Designing a minibinder for a phage tail assembly chaperone

The target is a phage tail assembly chaperone from Hyphomicrobiales, or possibly one domain of it.

Target sequence: MLRWHLEWAERAEWLADLAEEEGAVPAALLARPDLPEHLTFVWDAFWDLSNDRALGFGVVGPIPWSSIDRYAGRVGVSDPEEFERLSRLIRAMDTVWRERMREDMKTAGNP

Starting binder: SREKRREAAEILLKGEEEFEKAKKKVKKAEEKGEPNDKVDAEVLSAAYMLRQAIREALSILSQ

Predicted complex (target, then binder):
């Protein structure tokens, strides 16, 4: 119990050291959480696809279906049921991402 | 400062706790032989929130 809390304090100090070193911050952000193996593919796909969304006029657009479809074809997801599962999981992450982004835009644009 | 480091540690702790809870649900679903897209989506969402907790902690430490 106490030792567990000490470990977290040490992690905060480690992050503080990384924040002082310019090249270490990207490494901390690139440290993917320890996901179940069957989900690492979906996580990587989401971040690759995030660059395709439309942004502008205060709008945070969804990842286009055409982008998901093209990505699935490139990585060999051709089974319709597997594609639907991939799409559902990507959409779940996209919903959370867009909700967070809209909240950030509200605080930045109007108190 | 010591207060900012404590605040950052609390944010990281909360994010990791939620992520570990979600992973336990995936493990339980696998043990029952019942894979579940809802539970998979929950762990992915918690992983995203953990990444955001790391960003928040770094921002606090940079102040």
């Amino acid at each position: 119990m106490l030792r567990w809390h000490l470990e977290w304090a040490e992690r905060a100090e480690w992050l503080a050291d990384l924040a002082e070193e310019e090249g270490a911050v990207p490494a901390a952000l690139l440290a993917r959480p320890d996901l179940p193996e069957h989900l690492t593919f979906v996580w990587d796909a989401f971040w690759d696809l995030s660059n395709d969304r439309a942004l502008g006029f205060g709008v945070v657009g969804p990842i286009p279906w055409s982008s998901i479809d093209r990505y699935a074809g490139r990585v060999g997801v051709s089974d319709p049921e597997e594609f639907e599962r991939l799409s559902r999981l990507i959409r779940a992450m996209d919903t959370v991402w867009r909700e967070r982004m809209r909240e950030d835009m509200k605080t930045a644009g109007n108190p | 400062s010591r207060e900012k480091r404590r605040e950052a540690a609390e944010i990281l702790l909360k994010g990791e706790e939620e992520f570990e809870k979600a992973k336990k649900k995936v493990k339980k679903a696998e043990e029952k032989g019942e894979p579940n897209d809802k539970v998979d989506a929950e762990v992915l969402s918690a992983a995203y929130m953990l990444r955001q907790a790391i960003r928040e902690a770094l921002s606090i430490l940079s102040q």

All structures and binding changes here are computed predictions, not laboratory observations.

What does I to R at position 54, in the binder's second helix, do? The candidate scores above the starting design and becomes the parent. Isoleucine only grazes target L29, whereas arginine packs against it, probably helped by the reach of its long hydrocarbon stem.

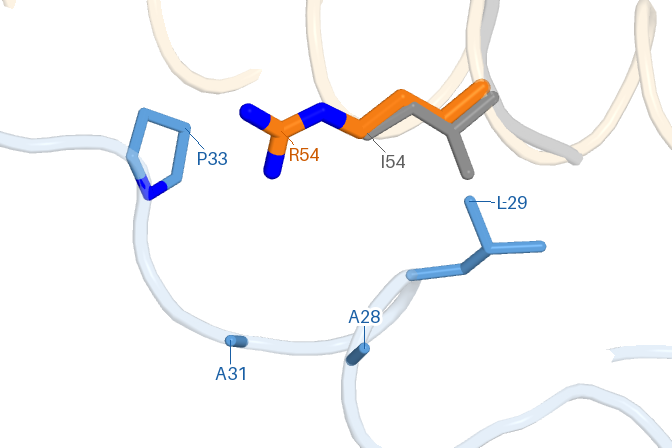
I to R at position 54 near target L29 and A31, with the old side chain gray, the new one orange and target residues blue. Each close-up shows one of several predicted models, with close polar atoms joined by dashes; the text counts only contacts that most of the models share.

How about A to L at position 9, in the first helix, with S to I at position 45, in the second? The pair scores above the parent, and both edits are kept. L9 adds target A12 to alanine's contact with W8, and I45 settles against target A92 and V96, which serine hardly reached. Either may help by covering more nonpolar surface.

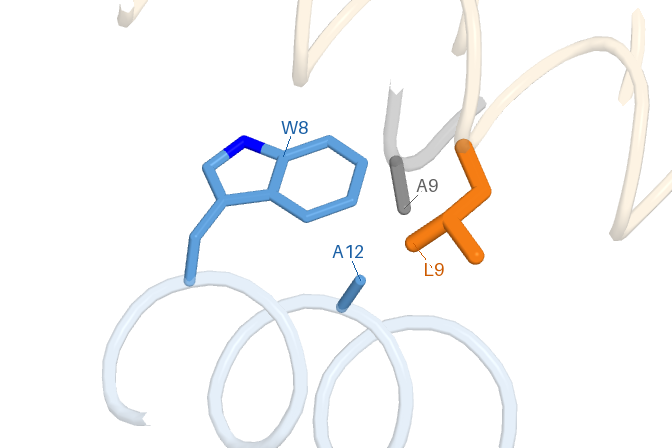
A to L at position 9, beside target W8 and A12.

What follows from K to N at position 24, Y to F at 48, L to Y at 50 and R to L at 54? This candidate scores below the parent. The binder shifts: N24 loses target W4, Y50 gains W8, and L54 trades L29 for W8, R11 and W14. F48 keeps tyrosine's partners. The new contacts apparently do not compensate for the disturbance.

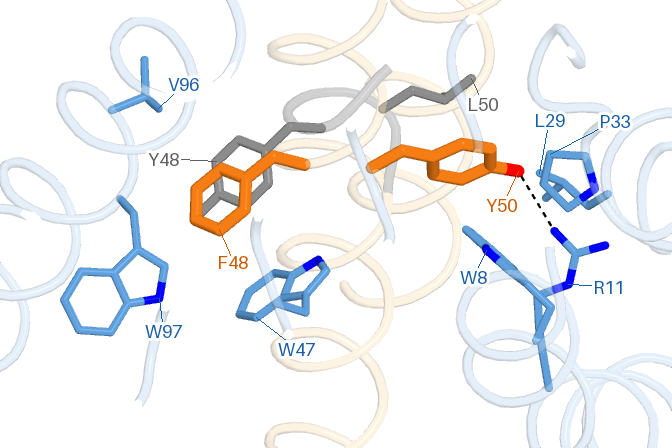
Y to F at position 48 and L to Y at 50, with target W8, P33, W47 and W97.

Suppose the second helix takes D to W at position 40, V to Y at 43, I to V at 45 and R to I at 54? The result scores far below the parent. W40 packs on target P36 and L39 but gives up aspartate's hydrogen bond to H38 and salt bridge with R85. The pose moves, and binder F19 loses target D34 and L35. Lost polar pairing and added bulk are both plausible causes.

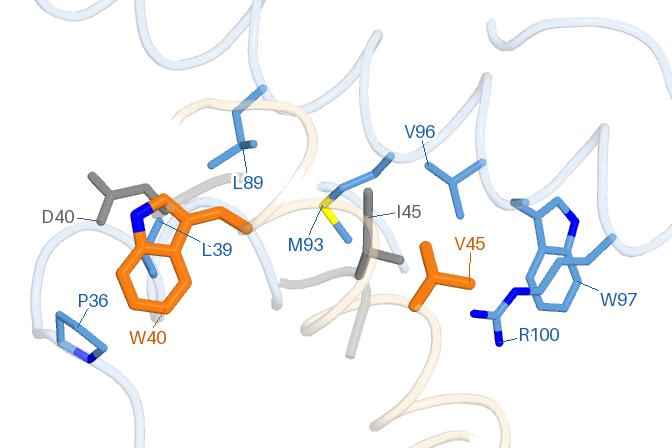
D to W at position 40 and I to V at 45, with target P36, L39, M93 and V96.

What about V to Y at position 43 with R to E at 51? Together they score far below the parent. Y43 presses on target L35 and L39, while E51 puts a negative charge by target W43 and W47, whose rings generally suit arginine better. The binder shifts, and its K23 and V26 leave target P36, perhaps displaced by the tyrosine.

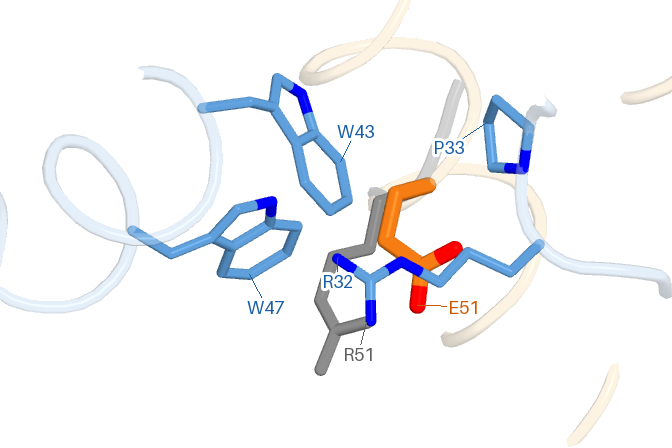
R to E at position 51 near target P33, W43 and W47, with the old binder laid onto the new pose.

How do L to K at position 9, L to R at 13, L to R at 44 and Y to F at 48 fare? They score far below the parent. In a shifted pose, K9 and R13 lose the leucines' hold on target W8. R44 hydrogen-bonds to the backbone of target L39 but leaves L35 and L89. Placing charges against such oily surfaces is probably costly.

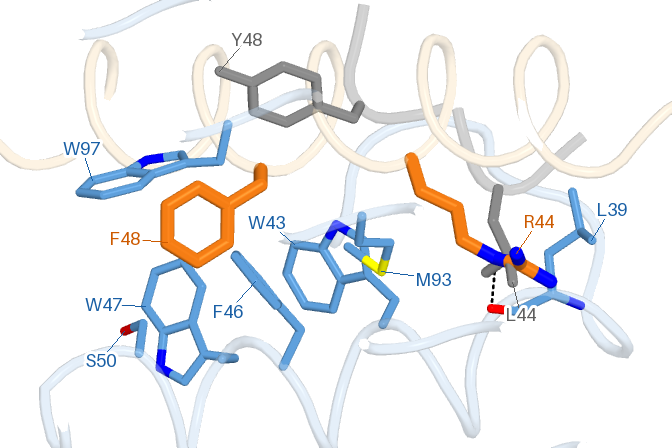
L to R at position 44 and Y to F at 48, with target L39, W43, F46 and M93.

What comes of Y to M at position 48, M to R at 49, R to M at 55 and L to V at 58? The candidate scores above the parent and replaces it, carrying all four edits forward. M48 keeps target W47, V96 and W97, leaves R100 and gains W43, F46 and M93, suggesting that a flexible chain fits this aromatic pocket well. V58 packs on target L18, A19 and L29, while R49 and M55 make only glancing contact. Binder R54 now lies on target W14 and hydrogen-bonds to the A31 backbone. No edit can be credited alone.

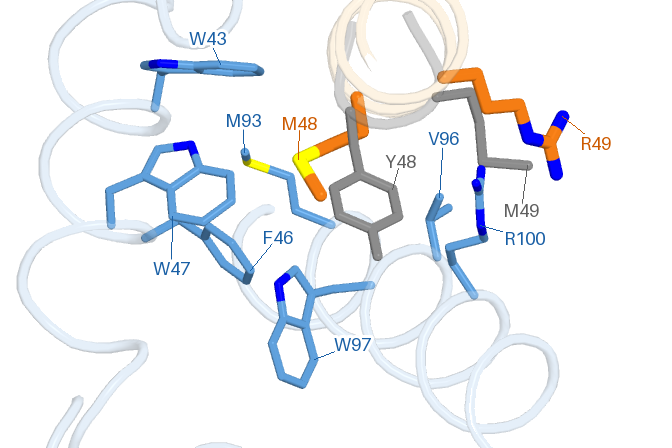
Y to M at position 48 and M to R at 49, with target W43, F46, W47, M93, V96 and W97.

Where do A to R at position 47 and R to H at 54 lead? To a candidate that scores below the parent. R47 meets the same target P33, L35 and W43 as alanine, so its bulk brings no new partner. H54 exchanges target W14 and the A31 bond for W8, and the shifted binder's L12 leaves target R11 and L15.

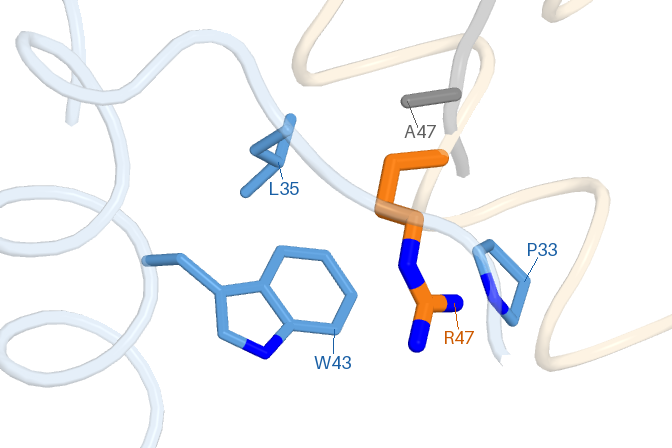
A to R at position 47, among target P33, L35 and W43.

What happens with F to Y at position 19, D to L at 40, M to Y at 48 and Q to L at 52? This set scores far below the parent. Y19 hydrogen-bonds to the backbone of target D34, but binder K23 loses its bonds to that residue. L40 cannot bond to target H38, and Y48 misses W43, F46 and M93. L52 stays on target R100. Any of these losses could contribute.

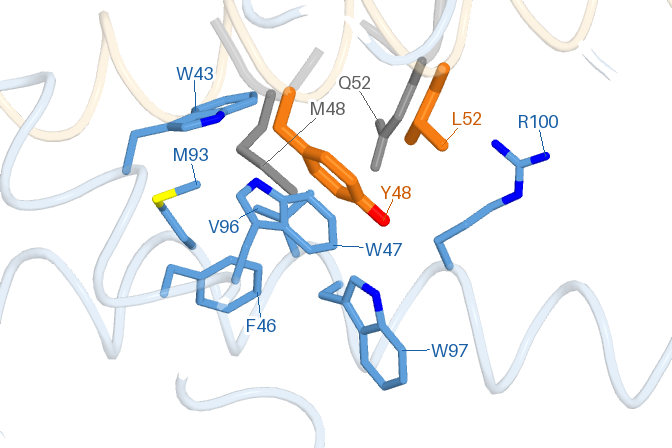
M to Y at position 48 and Q to L at 52, with target W47, V96, W97 and R100.

And L to F at position 12, F to E at 19, A to L at 47 and L to D at 50? The candidate scores far below the parent. E19 abandons the target's P33 to L35 loop, and L47 and D50 both lose P33. F12 keeps target W14 and L15 but not R11. Acidic groups seem poor substitutes for the nonpolar cover on this loop.

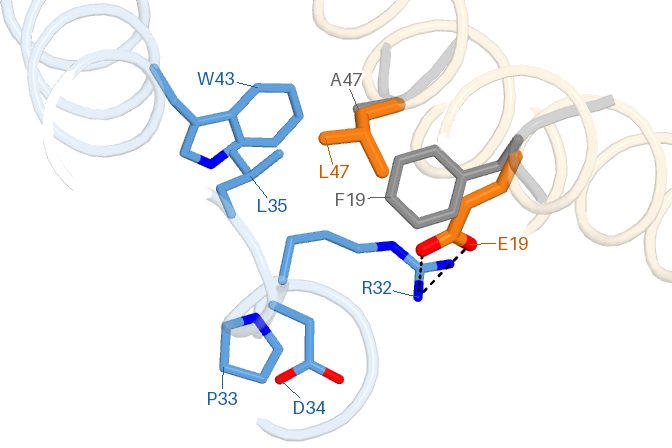
A to L at position 47 and F to E at 19, with target P33, D34, L35 and W43.

What is the effect of E to Q at position 16 with I to H at 45? The pair scores below the parent. Neutral Q16 loses the salt bridge with target R11 and rests on W4. The more polar H45 keeps target V96 but not A92. Either loss could explain the drop.

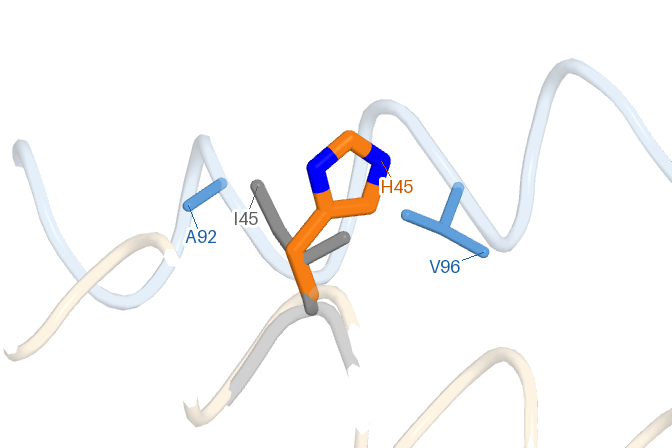
I to H at position 45, beside target A92 and V96.

How about F to M at position 19, D to L at 40, A to L at 41 and V to A at 43? These score below the parent. L41 gains packing on target L89 and A92, but M19 and A43 only brush the loop around target L35, and L40 loses H38. The looser hold there may outweigh the gain.

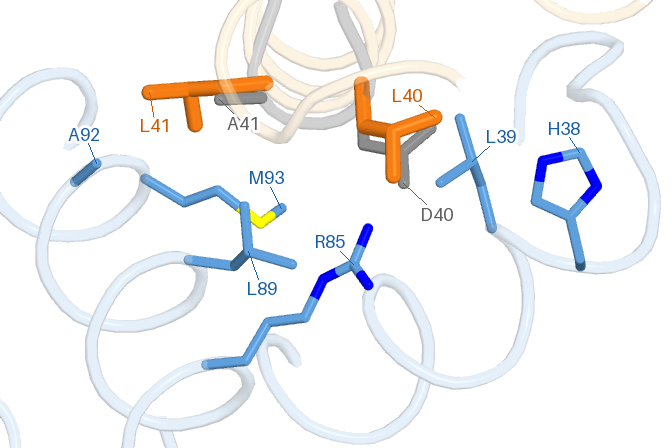
D to L at position 40 and A to L at 41, with target H38, L39, L89 and A92.

What do R to H at position 5, L to F at 13, D to N at 37 and Q to N at 52 bring? The candidate scores about level with the parent, which stays. N37 trades a salt bridge with target R88 for a hydrogen bond to R85, and N52 remains on R100. F13 moves from target W8 and R11 to W4, and position 5 had little contact to lose. The exchanges may roughly cancel.

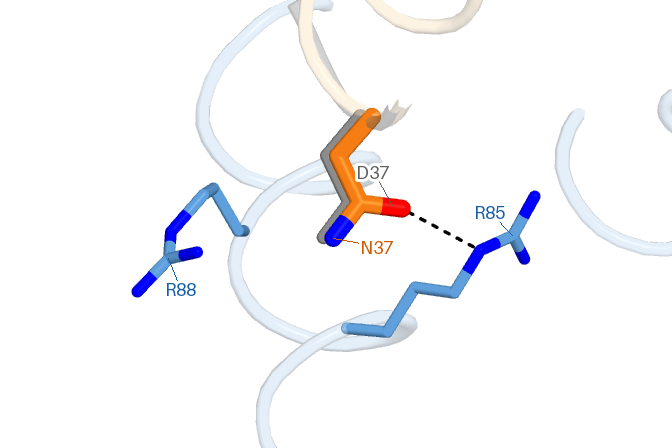
D to N at position 37, near target R85 and R88.

What if D to L at position 40, M to Y at 48 and Q to L at 52 accompany R to E at 51? The combination scores far below the parent. E51 loses arginine's packing on target L30, W43 and W47, L40 loses H38, and Y48 misses F46 and M93. The pose shifts too, taking binder L12 off target R11 and W14.

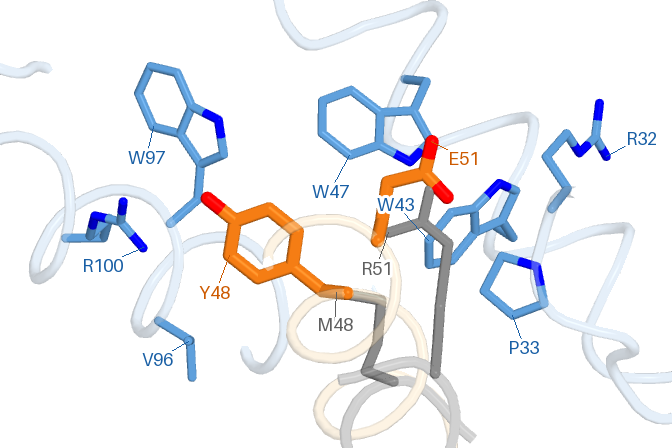
M to Y at position 48 and R to E at 51, with target P33, W43, W47 and W97.

What does V to P at position 26 do alone? It scores below the parent. Valine's contact with target P36 disappears, as does binder E30's hydrogen bond to target H38. Proline lacks a backbone amide hydrogen and probably distorts this part of the first helix.

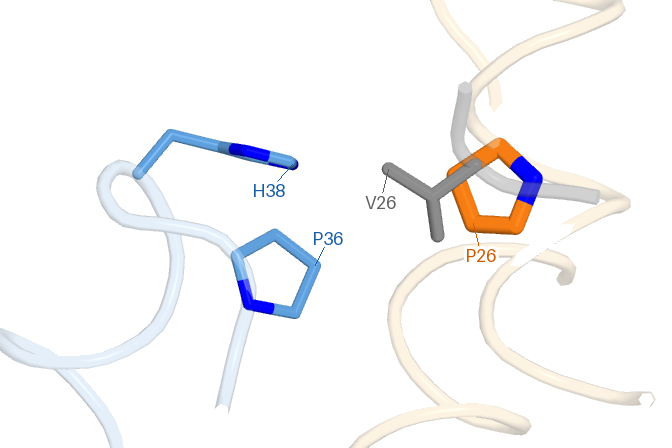
V to P at position 26, near target P36 and H38.

How do D to Q at position 37, R to Y at 49, R to L at 54 and E to Y at 56 turn out? They score far below the parent. Q37 hydrogen-bonds to target R88 and the R85 backbone, and Y49 packs on V96. However, the salt bridges to target R88 and R100 go, L54 loses W14 and A31, and the binder shifts. The removed charges may have helped hold it in place.

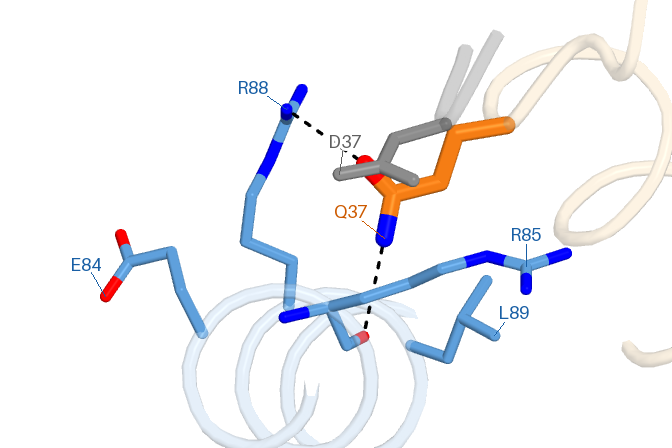
D to Q at position 37, with target R85, R88 and L89.

What about M to L at position 55? This edit scores much like the parent and is not kept. Leucine packs on target L29 and L30, but binder R51 loses L30, so the gain may simply be offset.

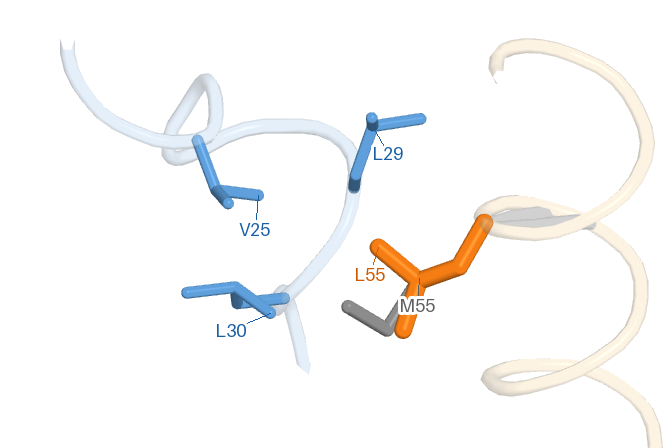
M to L at position 55, near target L29 and L30.

What does L to F at position 13 do by itself? It scores about even with the parent, which is retained. Both side chains pack on target W8 and R11, so the ring appears to add little. Binder R54 loses its bond to target A31 without evident cost.

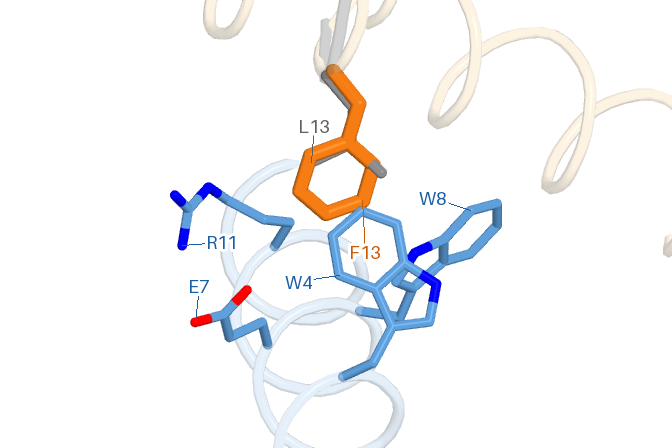
L to F at position 13, beside target W8 and R11.

What results from D to V at position 40, L to D at 44, M to H at 48 and R to W at 49? The candidate scores far below the parent. No reliable pose is predicted, so its contacts cannot be read. Plausibly, charged D44 and polar H48 are ill suited to the nonpolar surface around target M93.

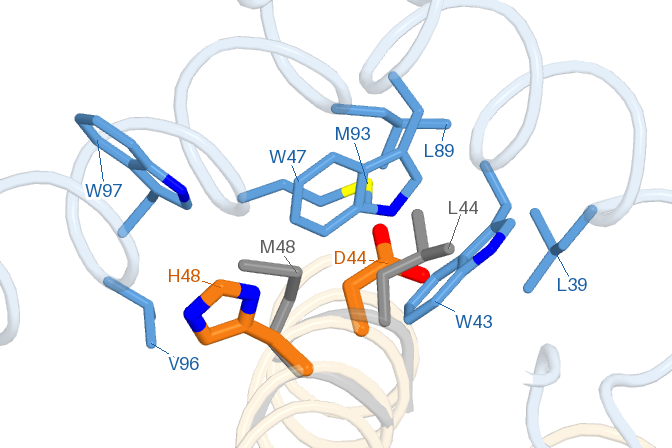
M to H at position 48 and L to D at 44 near target L39, W43 and M93, with the variant laid onto the earlier design's pose.

Which design is best overall? It is the parent carrying L9, I45, M48, R49, R54, M55 and V58, which scores far above the start and has a confidently predicted interface.

Final binder: SREKRREALEILLKGEEEFEKAKKKVKKAEEKGEPNDKVDAEVLIAAMRLRQARMEAVSILSQ

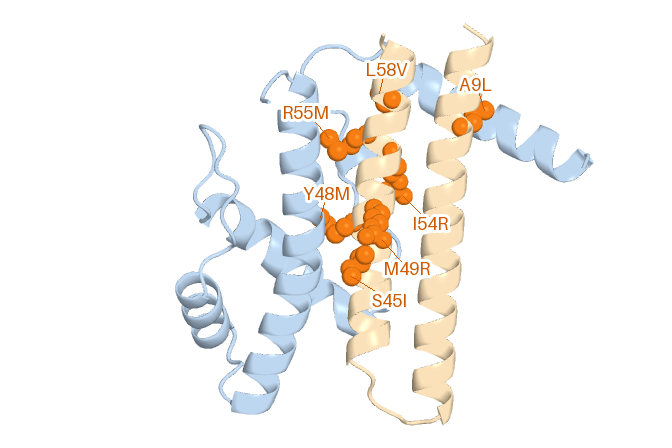
The final complex, with the target pale blue, the binder pale orange and side chains that differ from the start as orange spheres.

So what does this target want from a binder? The predictions favor a nonpolar center on the second helix: L44 against target L39, L89 and M93, I45 against A92 and V96, and flexible M48 among W43, F46, W47 and W97. Binder L9, L12 and V58 cover the target's first helix, while F19, V26, V43, small A47 and L50 cover its P33 to P36 loop.

Around these, the predictions favor arginine at binder positions 51 and 54, D40 bonding to target H38, and salt bridges from binder E16, K23 and E56 to target R11, D34 and R100. Positions 13 and 55 tolerate a similar nonpolar residue. The predictions argue against charges at 19, 44 or 50, bulk at 43 or 47, a nonpolar residue at 40 and proline at 26, though only the proline was tested alone.